# Mutating a minibinder against a Variovorax HicB family protein

The target was a HicB family protein from Variovorax, or possibly one domain of it. The binding site spread across a sheet of strands, the adjoining loops and part of a helix.

Target sequence: MRHSQKHRGKTIVVHARHREHRHGYAWTYSVEELPAIAGCGITGDDPGAREIALRQAMCAARRAIDQLDEARIPPGGGTPGLAMG

Starting minibinder, 93 residues: QHIDLQEVRLDAMDTPPKSPGEARYILNLIANFLIRNFRKISSSAIKRYAKKQMKQLVKDFVDPLLPYVSPAVAKELIKTRKEIAREINALPN

Predicted structure:
Amino acid sequence: MRHSQKHRGKTIVVHARHREHRHGYAWTYSVEELPAIAGCGITGDDPGAREIALRQAMCAARRAIDQLDEARIPPGGGTPGLAMG
Amino acid sequence: QHIDLQEVRLDAMDTPPKSPGEARYILNLIANFLIRNFRKISSSAIKRYAKKQMKQLVKDFVDPLLPYVSPAVAKELIKTRKEIAREINALPN
Repeated sequence: MRHSQKHRGKTIVVHARHREHRHGYAWTYSVEELPAIAGCGITGDDPGAREIALRQAMCAARRAIDQLDEARIPPGGGTPGLAMG
Repeated sequence: QHIDLQEVRLDAMDTPPKSPGEARYILNLIANFLIRNFRKISSSAIKRYAKKQMKQLVKDFVDPLLPYVSPAVAKELIKTRKEIAREINALPN
């Protein structure tokens, strides 16, 4: 399973695949313009786990790209937005 | 050389390495790809961030495998992760 999205001028490619020999889905992301920036993770077998894995991969990639931009700009003292965890 | 690192990682997360040699090989394959692409980065700020993310990727790849491999393979995964982290730390910015 493969999805692609542009975010802040960078191309995110995500994959999620059911683990046939163990429970859950494995996911990865990559950033085409910066291949040294990548990620991976695992989800459970709950209903909708494939869609959860794709969303987690995409969210992780978007966060990684956002942090690149923040590394060049001093962090504001204000609100970082709504945090979930 | 073109290697699909997303497929390598997905395959290993489904079928973990069966020997310490295989574990070392897979980790070094991932690390060498990351390091080659790190060297292409022109910005020092992006390089510093990339080092952090590369080490996190290797950790996020290794840690979920540990319960599903033999003790010998687990020890090699941990040892090689630490070696790769030191190698990444030593990269010039």

The binder's first helix lay along the sheet, its second met the target's L34–A36 loop, and its third stretched from the target's helix to I42. All structures and binding effects were predicted by evaluating modelled interfaces, not measured. Each design mutated the current lead, initially this starting binder.

## D11->E/M13->S/F33->I

Scoring placed this design far below the current lead, with no reliable pose. Binder D11 had paired with target R17, M13 had rested on A26, C40 and I42, and F33 on P35. Serine offered little nonpolar surface, but no single mutation could be blamed.

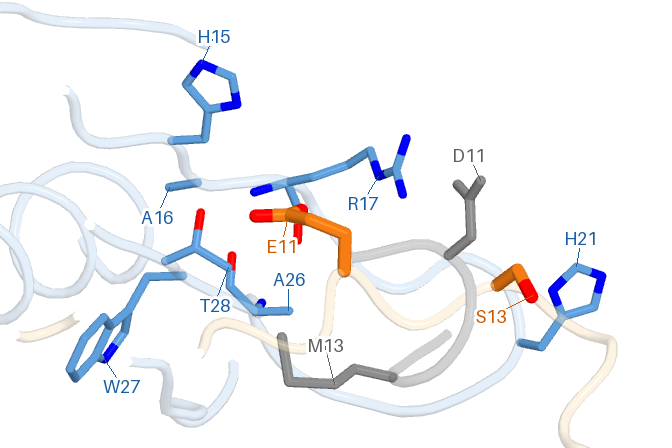
M13->S/D11->E laid onto the earlier pose near target R17 and A26, with old side chains gray, new ones orange and target residues blue. Here and below, any dashes link polar atoms that lie close in one sampled model; the text goes by what most predictions agree on, which may be fewer bonds.

## Q6->L/N37->A/Y49->H

This sequence was predicted to bind more loosely. Leucine lost the hydrogen bonds from binder Q6 to target V13, T28 and S30. Histidine gave up the tyrosine's hydrogen bonds and its packing against target I37 and A64. Either loss could have mattered; the alanine kept its predecessor's contacts.

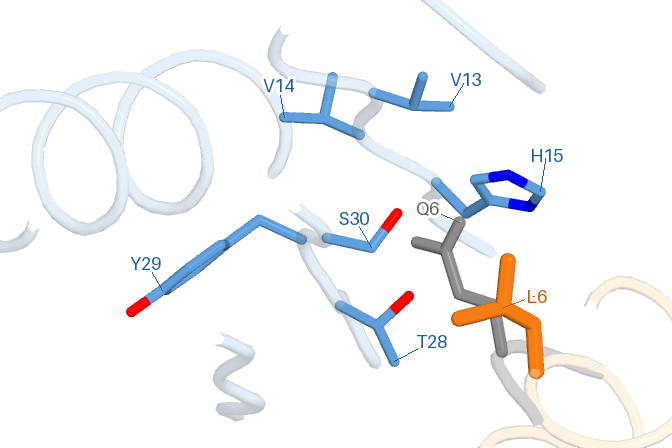
Q6->L beside target V13, T28 and S30.

## L10->P/Y49->H/M54->L

All told, this variant was expected to bind far more weakly, and had no dependable pose. Binder L10 had covered target H15, R17 and A26–T28, and M54 had touched A36. Proline disrupts helices, making it a plausible, though unisolated, cause.

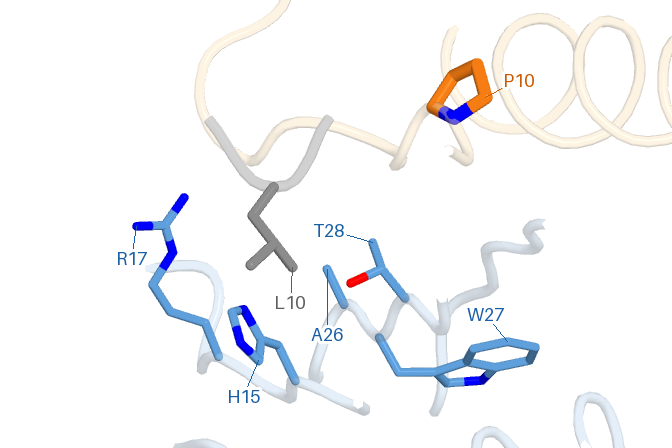
L10->P laid onto the earlier pose near target H15, R17 and T28.

## Y49->F

This variant's modelled binding paralleled the current lead's, so it was not kept. Phenylalanine lost the hydrogen bonds to target A64 and Q67 but retained the packing against those residues, I37 and L68. The ring apparently mattered more than the hydroxyl.

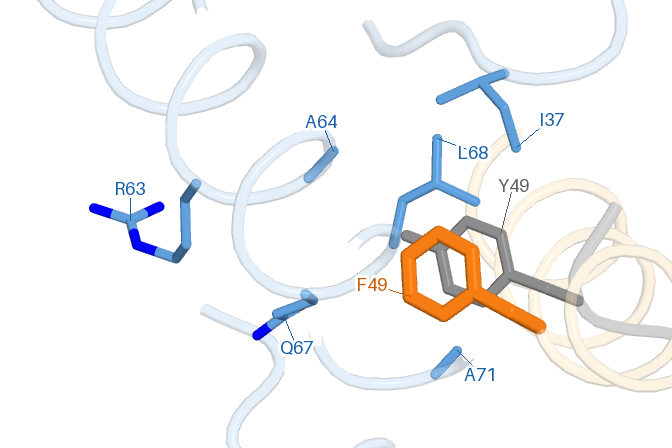
Y49->F beside target I37, A64, Q67 and L68.

## N37->F

This mutation made for a far worse predicted binder, with no credible pose. Binder N37, in the second helix, had sat against target P35 and A36, where a rigid aromatic ring perhaps could not fit.

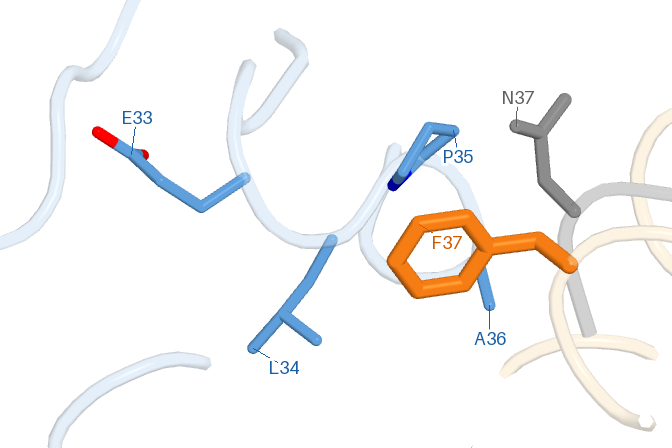
N37->F beside target P35 and A36.

## E7->M/P16->L/F33->H

This variant was predicted to bind about as strongly, leaving the current lead in place. Methionine lost the salt bridge to target R17, histidine only grazed P35, and leucine replaced proline against R22. The weakened contacts seemed dispensable, unless the changes offset one another.

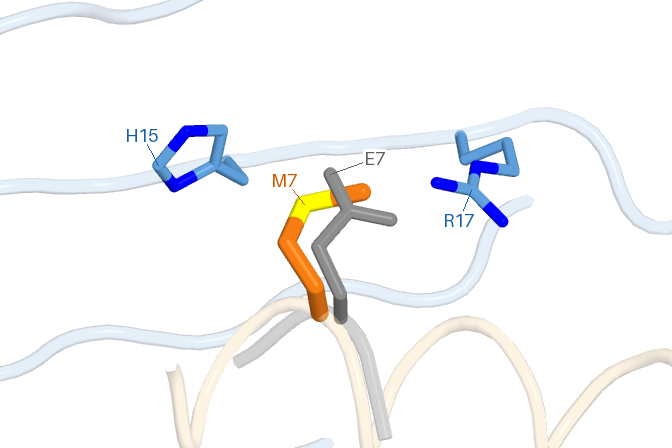
E7->M beside target H15 and R17.

## M13->L/I46->T/Y49->H/D60->N

Scoring put this design far beneath the current lead, without a trustworthy pose. Binder I46 and Y49 had both leaned on target L68, so polar replacements may have weakened that patch. Binder D60 had only brushed target C40, and the leucine's effect could not be separated.

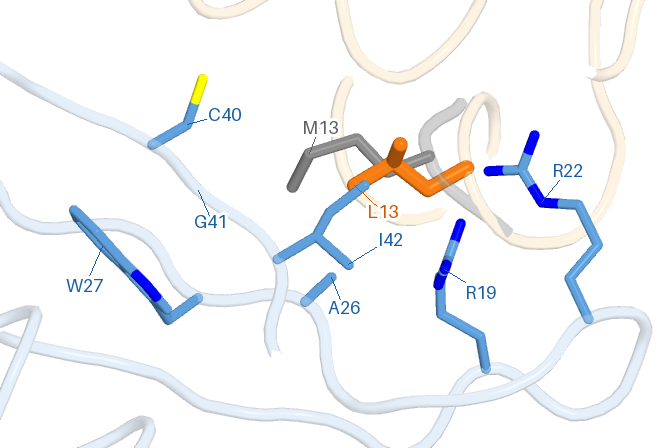
M13->L laid onto the earlier pose near target A26, C40 and I42.

## D11->F/M13->I/N37->R/Y68->F

This sequence was expected to bind far more loosely, and no convincing pose emerged. It removed an acidic partner of target R17 and altered the side chains facing A26, P35 and R22, leaving the cause unresolved.

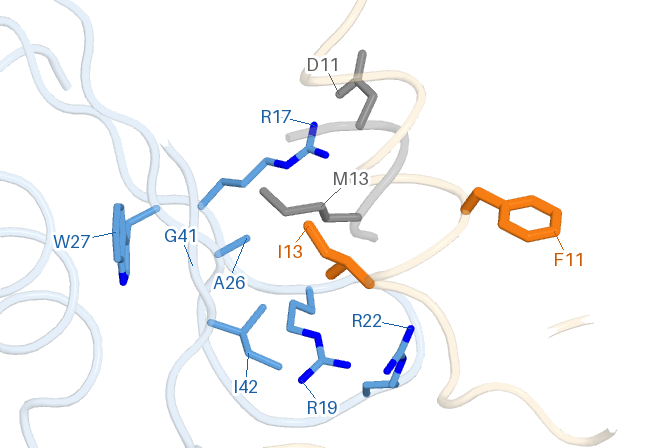
M13->I/D11->F near target R17, A26 and I42.

## N37->I/A50->L/L57->I

Overall, predicted binding was far weaker, again without a reliable pose. All three binder positions faced the target's P35–C40 stretch, where L57 had covered A38–C40. Added bulk or branching may have spoiled the fit.

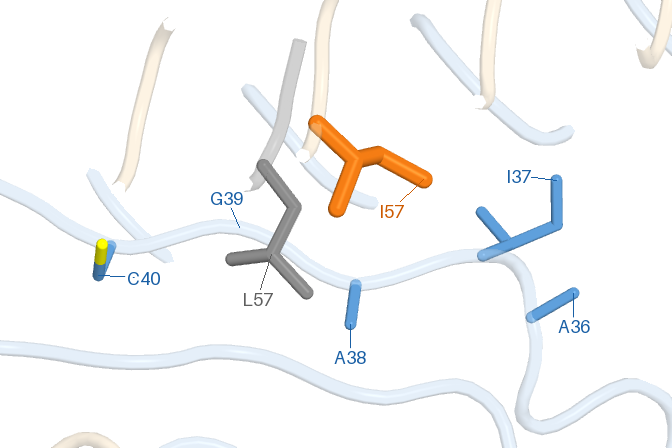
L57->I beside target A38, G39 and C40.

## Y68->E

This variant outperformed the current lead in predicted binding and replaced it. The tyrosine, in a binder loop, had simply rested against target R22. Glutamate kept that contact, formed salt bridges with R19 and R22, and added a backbone hydrogen bond to R22. Negative charge apparently suited this basic loop.

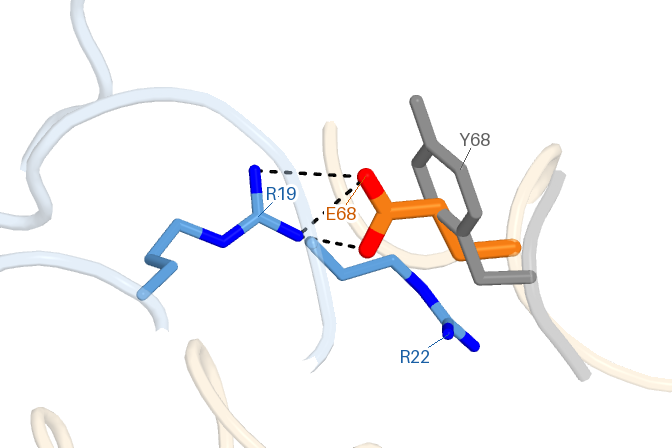
Y68->E beside target R19 and R22.

## Q6->L/R9->K/L57->N

These mutations made for a worse binder in the model. Leucine again erased binder Q6's hydrogen bonds, lysine lost those to the backbone of target Y29 and G39, and asparagine held A38 but released G39 and C40. Q6->L had now featured in two setbacks, though never alone.

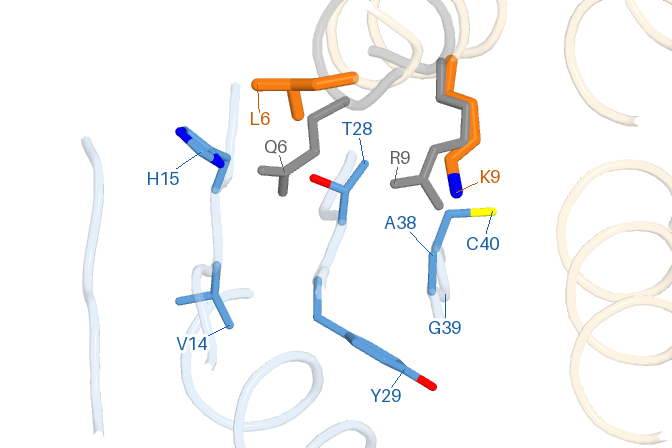
Q6->L/R9->K near target H15, T28 and C40.

## Y49->F

With binder E68 present, this variant was expected to bind about as strongly as the current lead, and was set aside. The ring kept its contacts with target I37 and the helix, while the hydroxyl's bonds disappeared at no apparent cost.

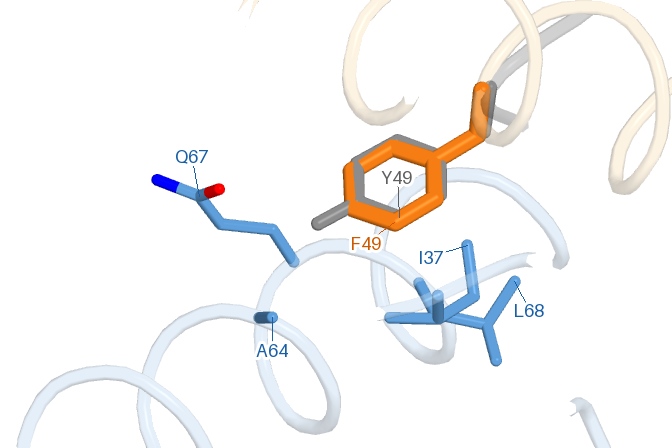
Y49->F beside target I37, A64, Q67 and L68.

## M13->L/T15->Q/P64->L

Scoring placed this design above the current lead, and all three mutations were carried forward. Binder P64 had only skimmed target I42, whereas L64 covered C40, G41 and I42. Binder L13 kept target A26 and the backbone bond to R19 but withdrew from C40 and I42, so the leucines may have complemented each other. Binder Q15 traded threonine's hydrogen bond with target H21 for packing.

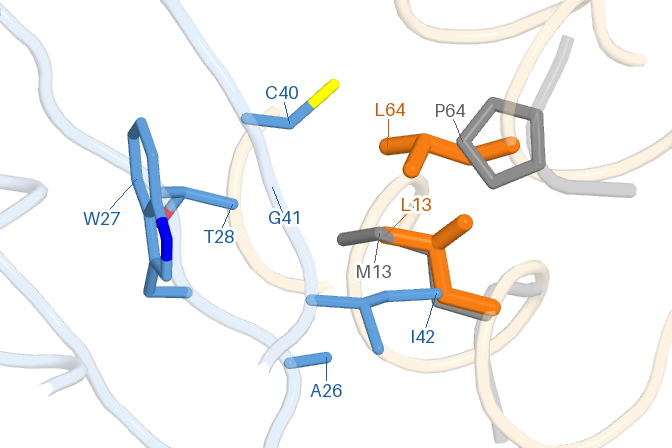
M13->L/P64->L near target A26, C40, G41 and I42.

## Y49->F

On this background, predicted binding was about as tight as before, and the current lead stood. Phenylalanine again shed the hydrogen bonds while matching tyrosine's packing, which now included target A71.

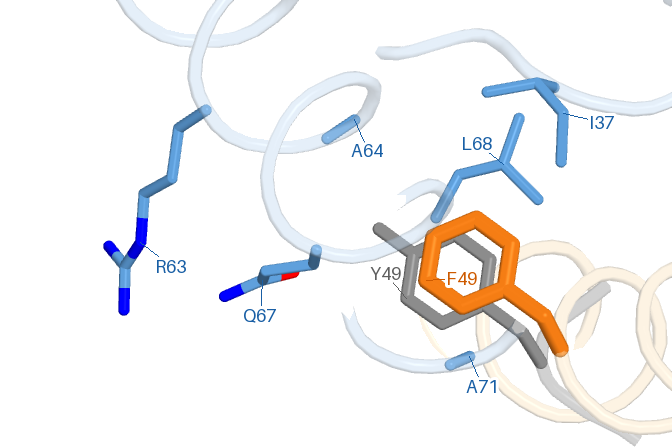
Y49->F beside target I37, L68 and A71.

## R24->K/Y49->F/A50->V

Altogether, this variant was predicted to bind much like the current lead, and was not adopted. Valine reached target A36 and I37, which alanine had not steadily touched, while phenylalanine slipped off A64 and A71, perhaps cancelling the gain. Binder position 24 had no steady target contact either way.

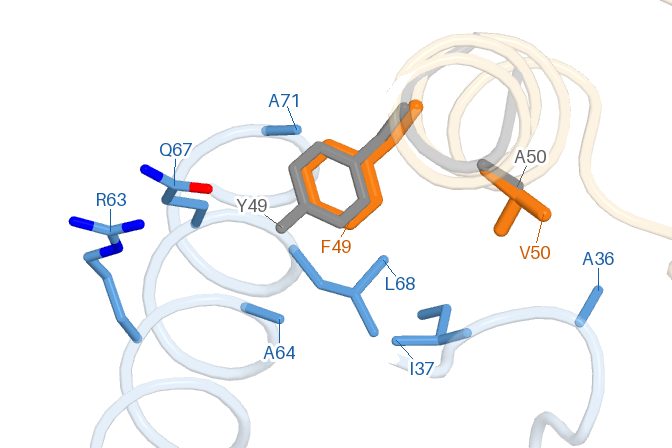
Y49->F/A50->V near target A36, I37 and L68.

## N32->D/Y49->F/Q53->E

This variant's modelled binding fell far short of the current lead's, with no dependable pose. Y49->F alone had been neutral, casting suspicion on the new acids. Binder N32 had lacked steady target contacts, and Q53 had only brushed target Y29, I37 and Q67, so the contacts explained little.

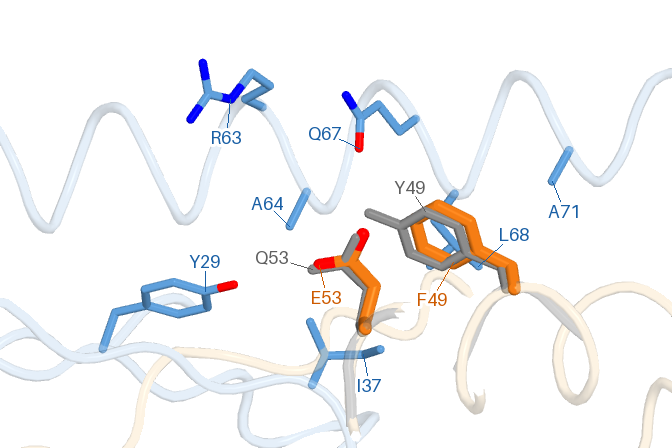
Y49->F/Q53->E laid onto the earlier pose near target Y29, I37 and Q67.

## R9->S/L10->I/L34->N/F61->T

These mutations made for a worse predicted binder. Serine and threonine scarcely reached target T28 and C40, respectively, where larger side chains had packed. Isoleucine exchanged target W27 for H15, and asparagine still touched A36. Thinner coverage of the sheet was a plausible cause.

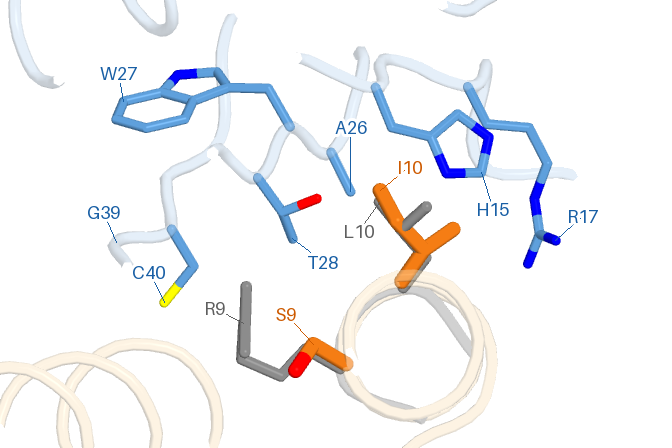
L10->I/R9->S near target H15, W27, T28 and C40.

## R9->L/Y49->F/A50->V/V58->I

This variant was predicted to bind more strongly and became the current lead. Binder L9 kept target T28 but gave up C40 and the arginine's hydrogen bonds. Binder V50 added packing on target A36 and I37, this time with F49 retaining A64 and A71. Binder position 58 still made no steady target contact. Fuller nonpolar packing may have helped, but no mutation could claim the gain alone.

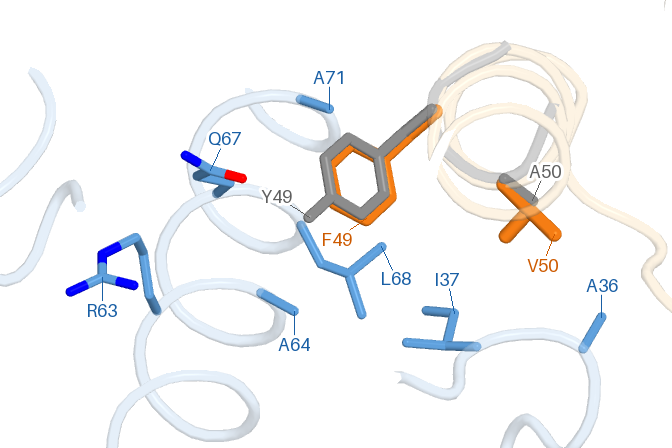
Y49->F/A50->V near target A36, I37, A64 and A71.

## N37->R/L57->Q/F61->L/E68->Q

Scoring placed this design below the current lead, which was retained. Binder Q68 swapped the salt bridge to target R19 for a hydrogen bond, and Q57 lost G39. Those losses perhaps outweighed the arginine's new bond to the target P35 backbone, while binder L61 still touched target C40.

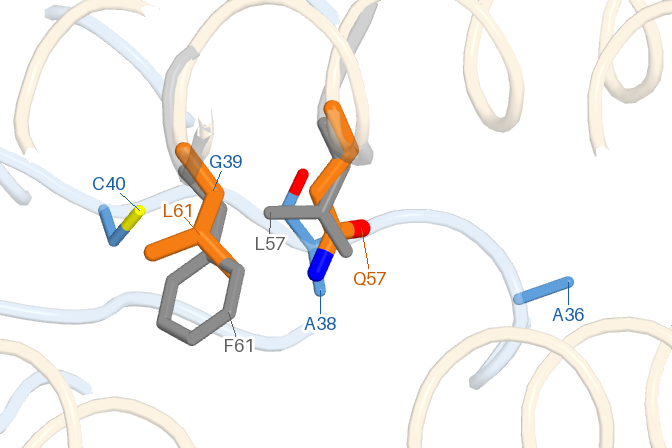
L57->Q/F61->L near target A38, G39 and C40.

## The resulting binder

The best design carried R9->L/M13->L/T15->Q/Y49->F/A50->V/V58->I/P64->L/Y68->E. It was predicted to bind far better than the start, with a confidently modelled interface.

Final sequence: QHIDLQEVLLDALDQPPKSPGEARYILNLIANFLIRNFRKISSSAIKRFVKKQMKQLIKDFVDLLLPEVSPAVAKELIKTRKEIAREINALPN

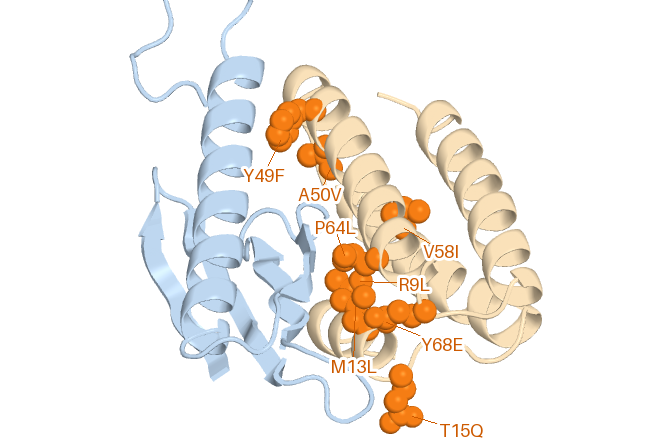
The whole final complex, with the target pale blue, the binder pale orange and the mutated side chains as orange spheres.

## What this target wanted

The predictions favored an acid at binder position 68, facing target R19 and R22, the only gain traced to a single mutation. They also favored nonpolar coverage of the sheet, with binder L9, L10 and L13 over target A26–T28, and L57, F61 and L64 along A38–I42. At binder position 49, tyrosine or phenylalanine served equally against target I37 and the helix, flanked by binder I46 and V50.

Polar contacts in the favored design included binder Q6's hydrogen bonds to the strands, D11's salt bridge to target R17, and the bonds from D14 and Q15 to target H21.

The clearest thing to avoid was phenylalanine at binder position 37, where no replacement for asparagine appeared in an improved design. On evidence from combined mutations only, the predictions also disfavored leucine at binder position 6, proline at 10, histidine at 49, polar residues at 57, and the pair of acids at 32 and 53.